# Fitting a minibinder to an Hpt domain protein

The surface this binder covers is mostly helical, with leucine, phenylalanine and methionine side chains lying among charged and polar ones. It belongs to the target, an Hpt domain-containing protein from Cellulosimicrobium. The minibinder has 63 residues and meets this surface mainly through its first helix.

Target sequence: MKDDLRRAWTALADDLDGDAQAVRRFFVAYRDLLVPRIEAAAAALARGDEGEARRMLLTVRSTSLMVGAEEVAAAVTRVLDRSGVRRVADERRALDELRAVARTVLEEVTWLLSDPPTTLGQPIGSKR

Starting binder sequence: MTKEEKKELLMAYAMAFMRGKIPEEVKEAVKEILEENGVSFEEFEKLPGKERIKKLKEVLEKL

Structure prediction before any mutation:
Amino acid sequence: MKDDLRRAWTALADDLDGDAQAVRRFFVAYRDLLVPRIEAAAAALARGDEGEARRMLLTVRSTSLMVGAEEVAAAVTRVLDRSGVRRVADERRALDELRAVARTVLEEVTWLLSDPPTTLGQPIGSKR
Amino acid sequence: MTKEEKKELLMAYAMAFMRGKIPEEVKEAVKEILEENGVSFEEFEKLPGKERIKKLKEVLEKL
Repeated sequence: MKDDLRRAWTALADDLDGDAQAVRRFFVAYRDLLVPRIEAAAAALARGDEGEARRMLLTVRSTSLMVGAEEVAAAVTRVLDRSGVRRVADERRALDELRAVARTVLEEVTWLLSDPPTTLGQPIGSKR
Repeated sequence: MTKEEKKELLMAYAMAFMRGKIPEEVKEAVKEILEENGVSFEEFEKLPGKERIKKLKEVLEKL
């Protein structure tokens, strides 16, 4: 949800004393790493490396919560709930759902980066 | 881990630390990164908060 991302940006900036550049760098890193990290987790699941897949998926969930992408975090939880000895079709469906919501969130992050929130007293320009 | 993933995880640690709650998977990843760069995680966790952020920045700049 776009409002969640904007609220997370503002909260992170407040935590960092208005350092909007640090917040921007984190959102850029999240955008650039999200899909590659999901695909690496999917590859680990396909080869049966459940420990590596879990580590990667937990990282996706944690960074998603930090940027306010709760839908991605929820989709990761559904993959984790269906991994292991569960049916392959259920795992594939959960992964496809994660991929779909991730792409939606990446569009929202890209839009956010083009017009980030403005807070009173920040030293950077308001529209970039 | 790629260089870019390491940078993201060091930033995630710093941001989570400011919030007072660091997810375990972030902590584990940062431990690996710091120890690869010659920084004991045990000693790092003993540092005051400002010194932790300073150390993370030092390692991030070396990546």

All structures and outcomes here are computed predictions, and none has been checked by experiment. Each design makes one or more replacements in the running best, the most favourable binder so far.

## Helix 1 and the target's uncharged side chains

Does binding get worse or better with Met15→Phe? Far better, the prediction says. The binder's Met15, in helix 1, lies against the target's Leu12, Leu16 and Phe26. Phenylalanine keeps those neighbours and also reaches the target's Val23. A broad, rigid ring probably fills this hydrophobic patch more fully than a thin, flexible methionine. This design becomes the running best.

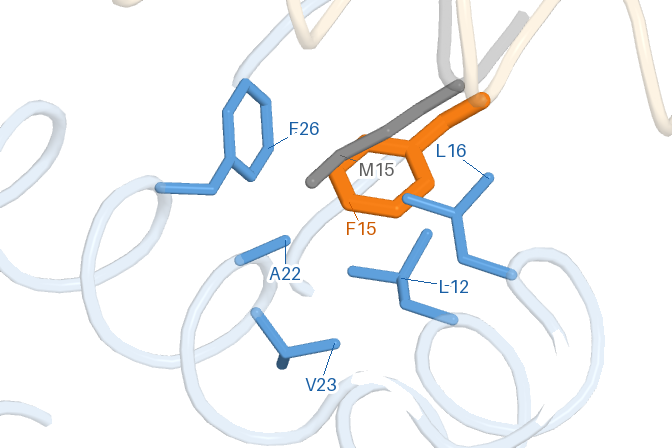
Binder Met15→Phe, with the old side chain in gray, the new one in orange, and target Leu12, Leu16, Ala22, Val23 and Phe26 in blue. Only one of the repeated predictions is pictured each time, with dashes for its possible hydrogen bonds; some don't hold up in repeat predictions, and the text doesn't count them.

Does Leu9→Met strengthen binding to the target? Yes, it strengthens predicted binding. Leucine at this helix 1 position only grazes the target's Thr59, whereas methionine settles against it. The longer, unbranched chain seems better able to span the gap. Met9 is carried forward alongside Phe15.

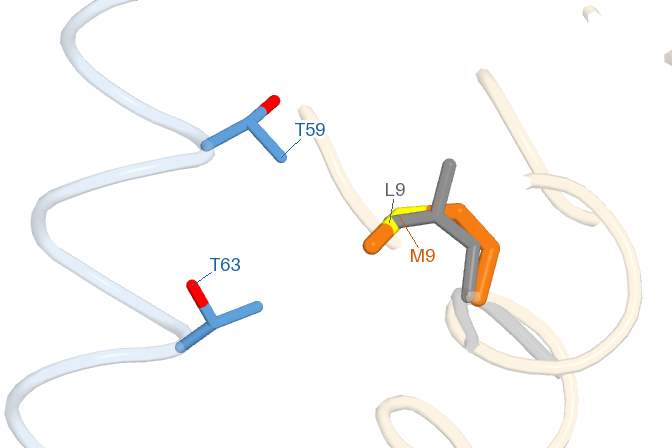
Binder Leu9→Met beside target Thr59 and Thr63.

So if we introduce Ala12→Val, does binding go down? Yes, it is predicted to drop sharply. The binder's Ala12 nestles against the target's Phe26 and Met66, and valine keeps only Phe26. Contacts also shift elsewhere: binder Met9, Phe15 and Pro23 lose target Thr59, Val23 and Ser62 respectively, while binder Glu8 gains target Thr63 and binder Phe15 gains target Met66. Such widespread change suggests that a branched side chain is too bulky here and disturbs how the helix sits. Alanine stays.

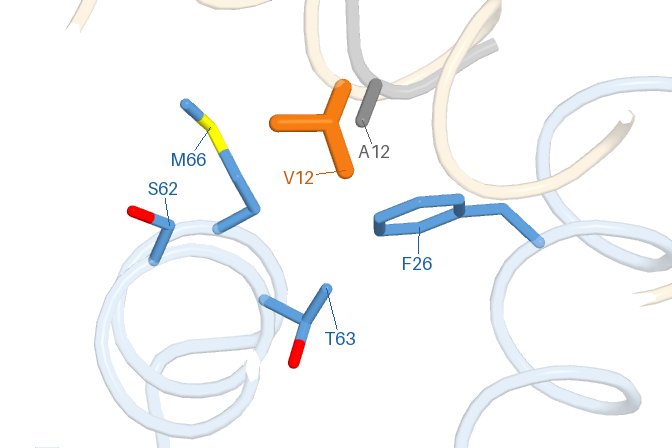
Binder Ala12→Val among target Phe26, Ser62, Thr63 and Met66.

What's the verdict on Phe15→Met? Unfavourable, with much weaker predicted binding. The restored methionine touches the target's Leu12 and Phe26 but gives up Leu16 and Val23. The target's Arg25 also gains a contact with binder Met11 and comes close to the like charge of binder Lys7. This reversal indicates that the ring still matters with Met9 in the binder, and Phe15 is kept.

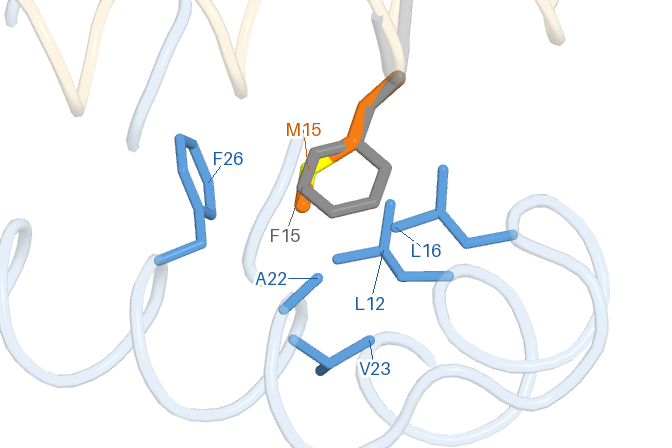
Binder Phe15→Met facing target Leu12, Leu16, Ala22, Val23 and Phe26.

## Charged and hydrophobic neighbours along helix 1

Is Glu5→Arg predicted to strengthen or weaken binding? To weaken it greatly. Near the start of helix 1, the binder's Glu5 rests on the target's Leu33 and forms a salt bridge, a pairing of opposite charges, with its Arg37. Arginine still touches Leu33 but puts a positive charge beside Arg37. Repulsion is the likely cost, and a new contact between binder Glu8 and target Thr63 does not make up for it. The running best keeps Glu5.

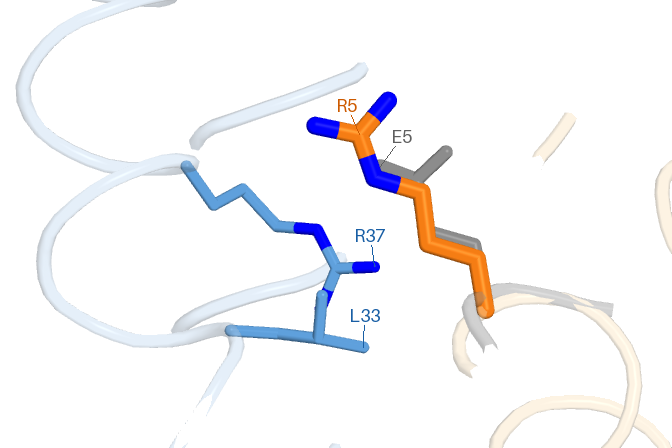
Binder Glu5→Arg beside target Leu33 and Arg37.

Can you tell whether binding gets worse or better with Arg19→Thr? Far worse, by prediction. At the other end of helix 1, the binder's Arg19 lies along the target's Asp15 and makes a salt bridge with it. Short, neutral threonine hardly reaches that aspartate, and the distant bridge between binder Glu5 and target Arg37 also disappears. The site appears to need length together with positive charge, and Arg19 remains.

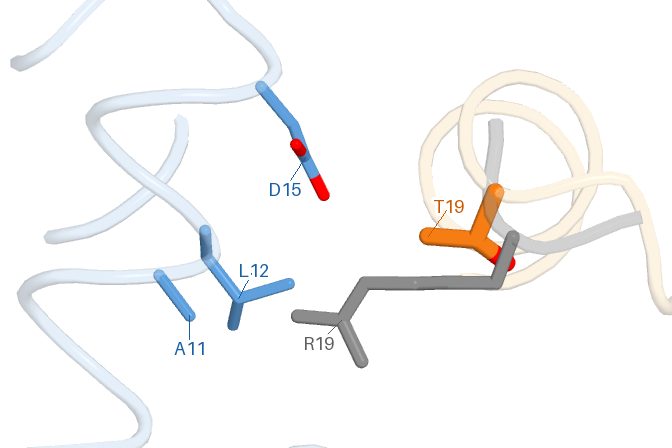
Binder Arg19→Thr near target Ala11, Leu12 and Asp15.

Does Met11→Tyr strengthen binding? No, predicted binding stays about the same. In the running best, Met11 touches the target's Phe26. Tyrosine extends the contact to the target's Ala22 and Arg25, while the bridge from binder Glu5 to target Arg37 is lost. The position seems to have room for a ring, but touching more residues brings no net benefit. Met11 is retained.

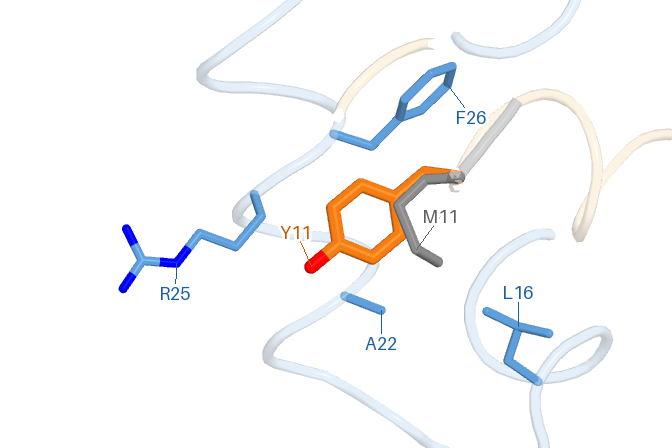
Binder Met11→Tyr near target Leu16, Ala22, Arg25 and Phe26.

If we introduce Glu8→Tyr together with Arg19→Phe, does binding go down? Yes, it is expected to fall steeply. The binder's Glu8 lies against the target's Phe26, Ala29 and Leu33 and pairs with its Arg37, while binder Arg19 pairs with target Asp15. The new design cannot be placed reliably on the target, so its contacts are unknown. Exchanging charged partners for bulky neutral rings is a plausible cause, though neither replacement can be singled out. Both are discarded.

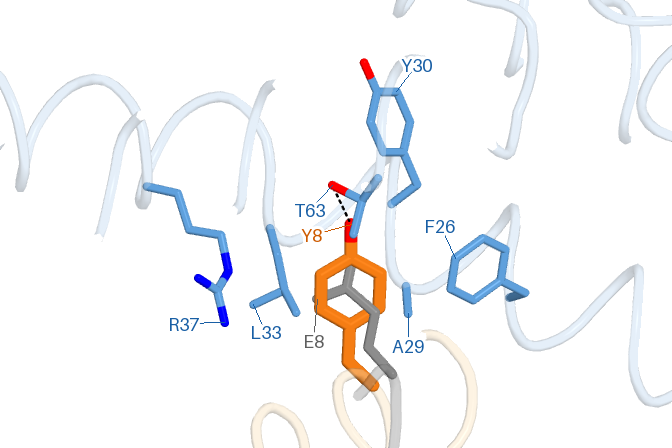
Binder Glu8→Tyr with target Phe26, Ala29, Tyr30, Leu33, Arg37 and Thr63.

## Helices 1 and 4 against the target

What's the verdict on Phe15→Trp with Ile53→Ala? Unfavourable: modelled binding is much weaker. Although larger than phenylalanine, tryptophan holds only the target's Leu12 and Phe26, losing Leu16 and Val23. In helix 4, alanine gives up the light touch of binder Ile53 on target Leu16, and binder Lys57 loses its salt bridge to target Asp19. The larger ring may fit poorly, or the smaller side chain may remove support, and this design cannot separate the two. Neither is carried forward.

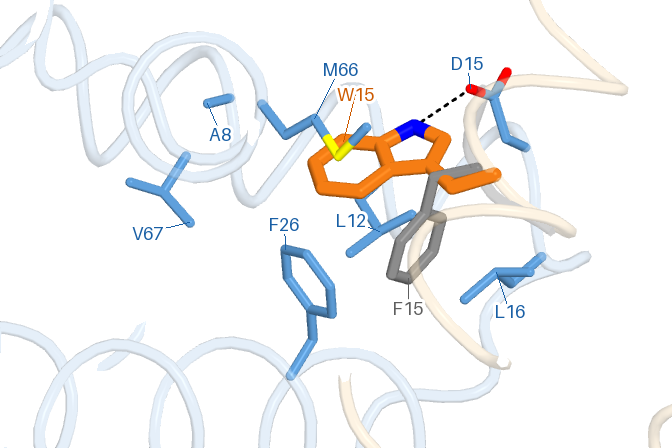
Binder Phe15→Trp amid target residues including Leu12, Asp15, Leu16, Phe26 and Met66.

Is Ala12→Glu with Arg19→Asn predicted to strengthen or weaken binding? To weaken it by a wide margin. No dependable bound arrangement emerges, so we can reason only from the old contacts. Glutamate would bring bulk and charge to where alanine meets the target's hydrophobic Phe26 and Met66, and asparagine cannot form a salt bridge with the target's Asp15. Either could do harm, and the running best is unchanged.

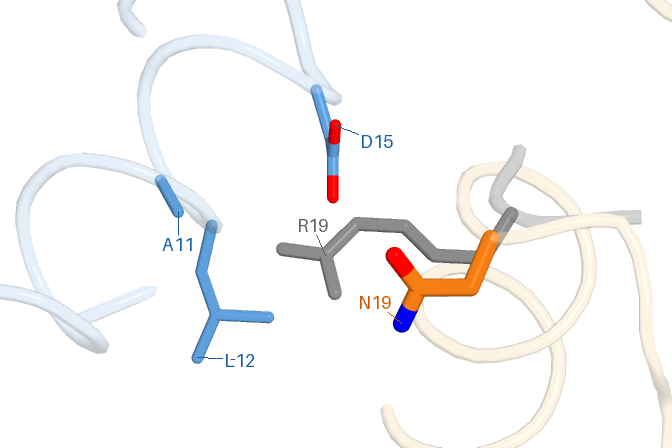
Binder Arg19→Asn, with the variant laid onto the earlier design's pose, near target Ala11, Leu12 and Asp15.

Does binding get worse or better with Ile53→Leu? Worse, according to the prediction. The binder's Ile53 just brushes the target's Leu16, while leucine makes no lasting target contact. Elsewhere, binder Met11 picks up target Arg25. These small changes do not readily explain the result, although isoleucine's shape may help to seat helix 4. Ile53 stays.

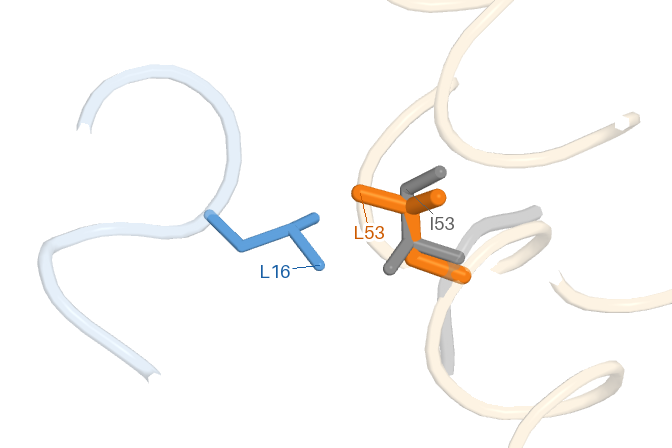
Binder Ile53→Leu beside target Leu16.

Do Glu4→Met and Lys7→Glu together strengthen binding? Yes, computed binding improves. Early in helix 1, Glu4 only skims the target's Leu33, whereas methionine lies across its Ala29, Asp32 and Leu33. The binder's Lys7 has no consistent partner, but glutamate there forms a salt bridge with target Arg25. That arginine also gains contacts with binder Met11 and Leu60. Meanwhile binder Glu8 reaches target Thr63, and binder Glu5 loses its bridge to target Arg37.

Added nonpolar contact and better charge matching may both contribute, so the credit belongs to the pair. Met4 and Glu7 join Met9 and Phe15 in the running best.

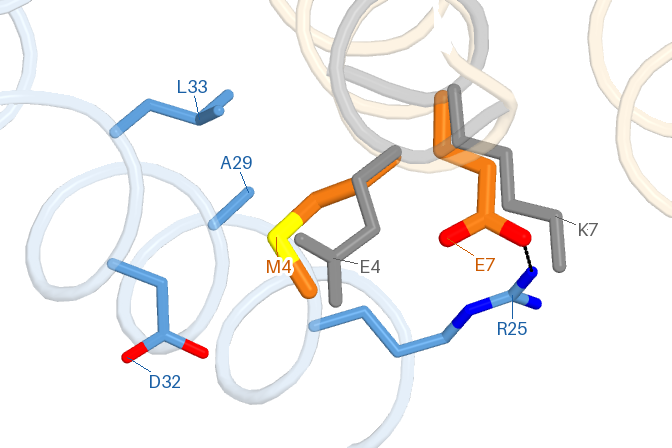
Binder Glu4→Met and Lys7→Glu facing target Arg25, Ala29, Asp32 and Leu33.

## Around the target's Thr59 and Leu33

So if we introduce Met9→Tyr, does binding go down? No, it is predicted to hold steady. Tyrosine preserves methionine's contact with the target's Thr59 and adds a hydrogen bond to it. Polar groups must give up bonds to water in order to bond to each other, which may explain why nothing is gained. The running best keeps Met9.

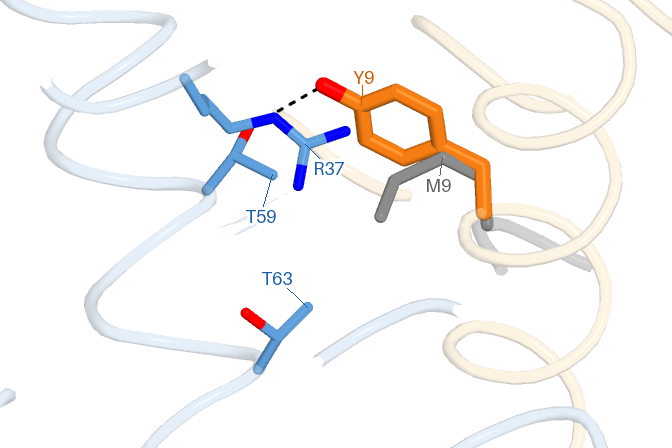
Binder Met9→Tyr near target Arg37, Thr59 and Thr63.

What's the verdict on Glu5→Gly? Neutral, with predicted binding essentially unchanged. In the running best, Glu5 leans on the target's Leu33 but no longer pairs with its Arg37, and glycine leaves only a faint touch on Leu33. That the side chain is now dispensable supports the idea that arginine hurts here mainly through repulsion. Glu5 is left in place.

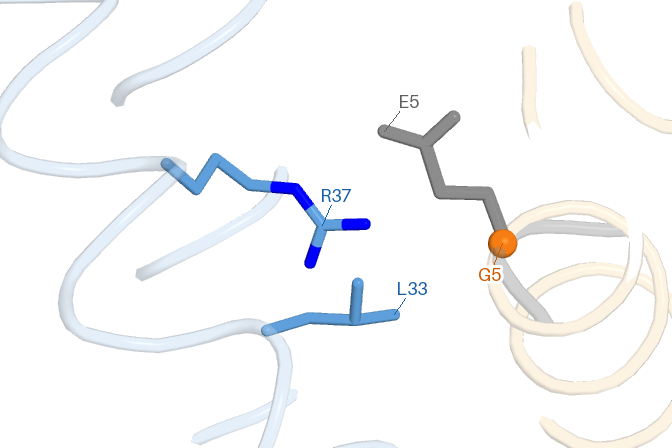
Binder Glu5→Gly beside target Leu33 and Arg37.

## The rim of the interface

Is Ile22→Val predicted to strengthen or weaken binding? Neither; predicted binding stays about the same. This residue sits in the binder's loop after helix 1, and neither side chain keeps up a contact with the target. Trimming it by a carbon probably goes unnoticed at the interface. Ile22 remains.

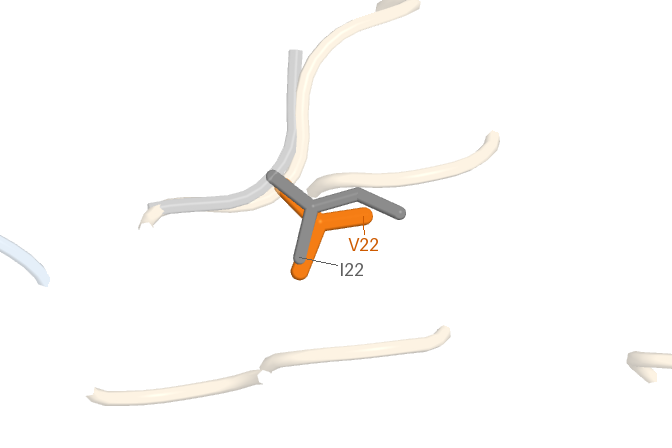
Binder Ile22→Val, with no target residue close enough to be drawn.

Can you tell whether binding gets worse or better with Met18→Leu? Most likely neither, going by the prediction. Near the end of helix 1, both side chains rest against the target's Asp15. They are nonpolar and similar in size, so they seem to do the same job. Met18 is kept.

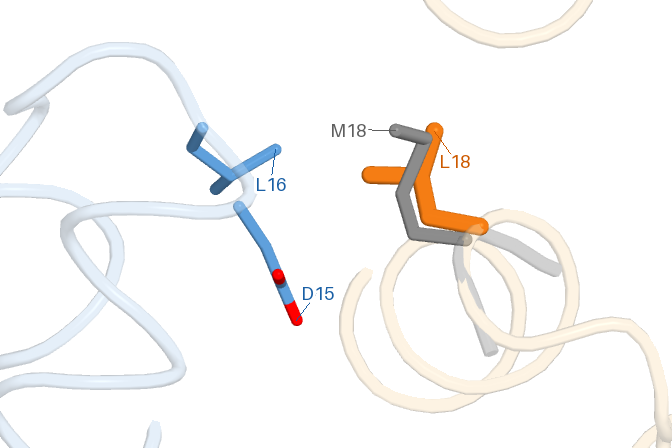
Binder Met18→Leu beside target Asp15 and Leu16.

Does Val26→Ile strengthen binding? No, modelled binding is much as before. The binder's Val26, in helix 2, has no persistent contact with the target. The slightly longer isoleucine just reaches the target's Ser62 and Met66, apparently too lightly to matter. The running best keeps valine.

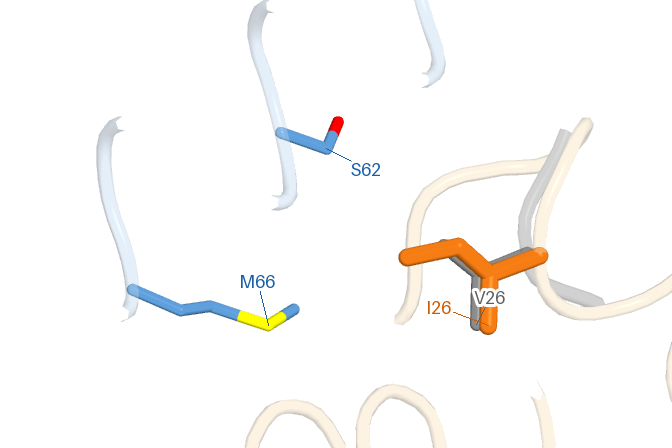
Binder Val26→Ile near target Ser62 and Met66.

If we introduce Lys57→Tyr, does binding go down? No, it is expected to stay about level. From helix 4, lysine forms a salt bridge with Asp19 in a target loop, and tyrosine offers that aspartate a hydrogen bond instead. Binder Met11 also loses touch with target Arg25. One polar link appears able to stand in for the other, and Lys57 stays.

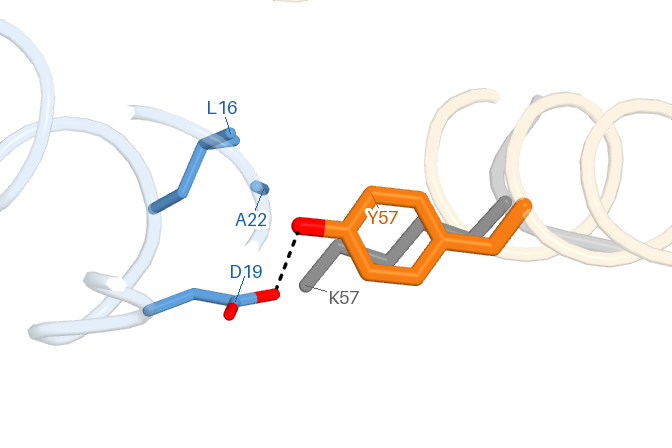
Binder Lys57→Tyr near target Leu16, Asp19 and Ala22.

## The interface as a whole

The best design overall combines Glu4→Met, Lys7→Glu, Leu9→Met and Met15→Phe, and is predicted to bind far better than the starting binder.

Its sequence is: MTKMEKEEMLMAYAFAFMRGKIPEEVKEAVKEILEENGVSFEEFEKLPGKERIKKLKEVLEKL

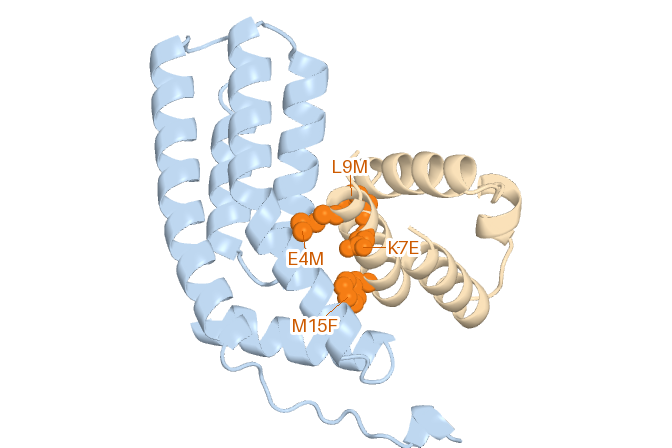
The whole final complex, with the target in pale blue, the binder in pale orange and the side chains that differ from the start as orange spheres.

The predictions favour a binder whose first helix carries the interface, with a closely fitted hydrophobic centre. That means phenylalanine at binder position 15, against the target's Leu12, Leu16 and Phe26, and a small alanine at position 12, against its Phe26 and Met66. Methionine or tyrosine serves at binder position 9 to reach target Thr59, and at position 11 to cover target Phe26.

Around that centre, they favour complementary charges: binder Arg19 for target Asp15, and binder Glu7 for target Arg25, the latter assessed only together with the binder's nonpolar Met4. Binder Glu8 pairs with target Arg37 and looks worth keeping, although no design isolates its contribution. In helix 4, the predictions prefer isoleucine at position 53 and accept lysine or tyrosine at position 57 as a partner for target Asp19.

They argue against extra bulk at binder position 12, methionine at 15, a positive charge at 5 and a neutral side chain at 19. Tryptophan at 15 is also suspect, though it is seen only alongside another replacement. Conservative replacements at binder positions 18, 22 and 26 are expected to change little.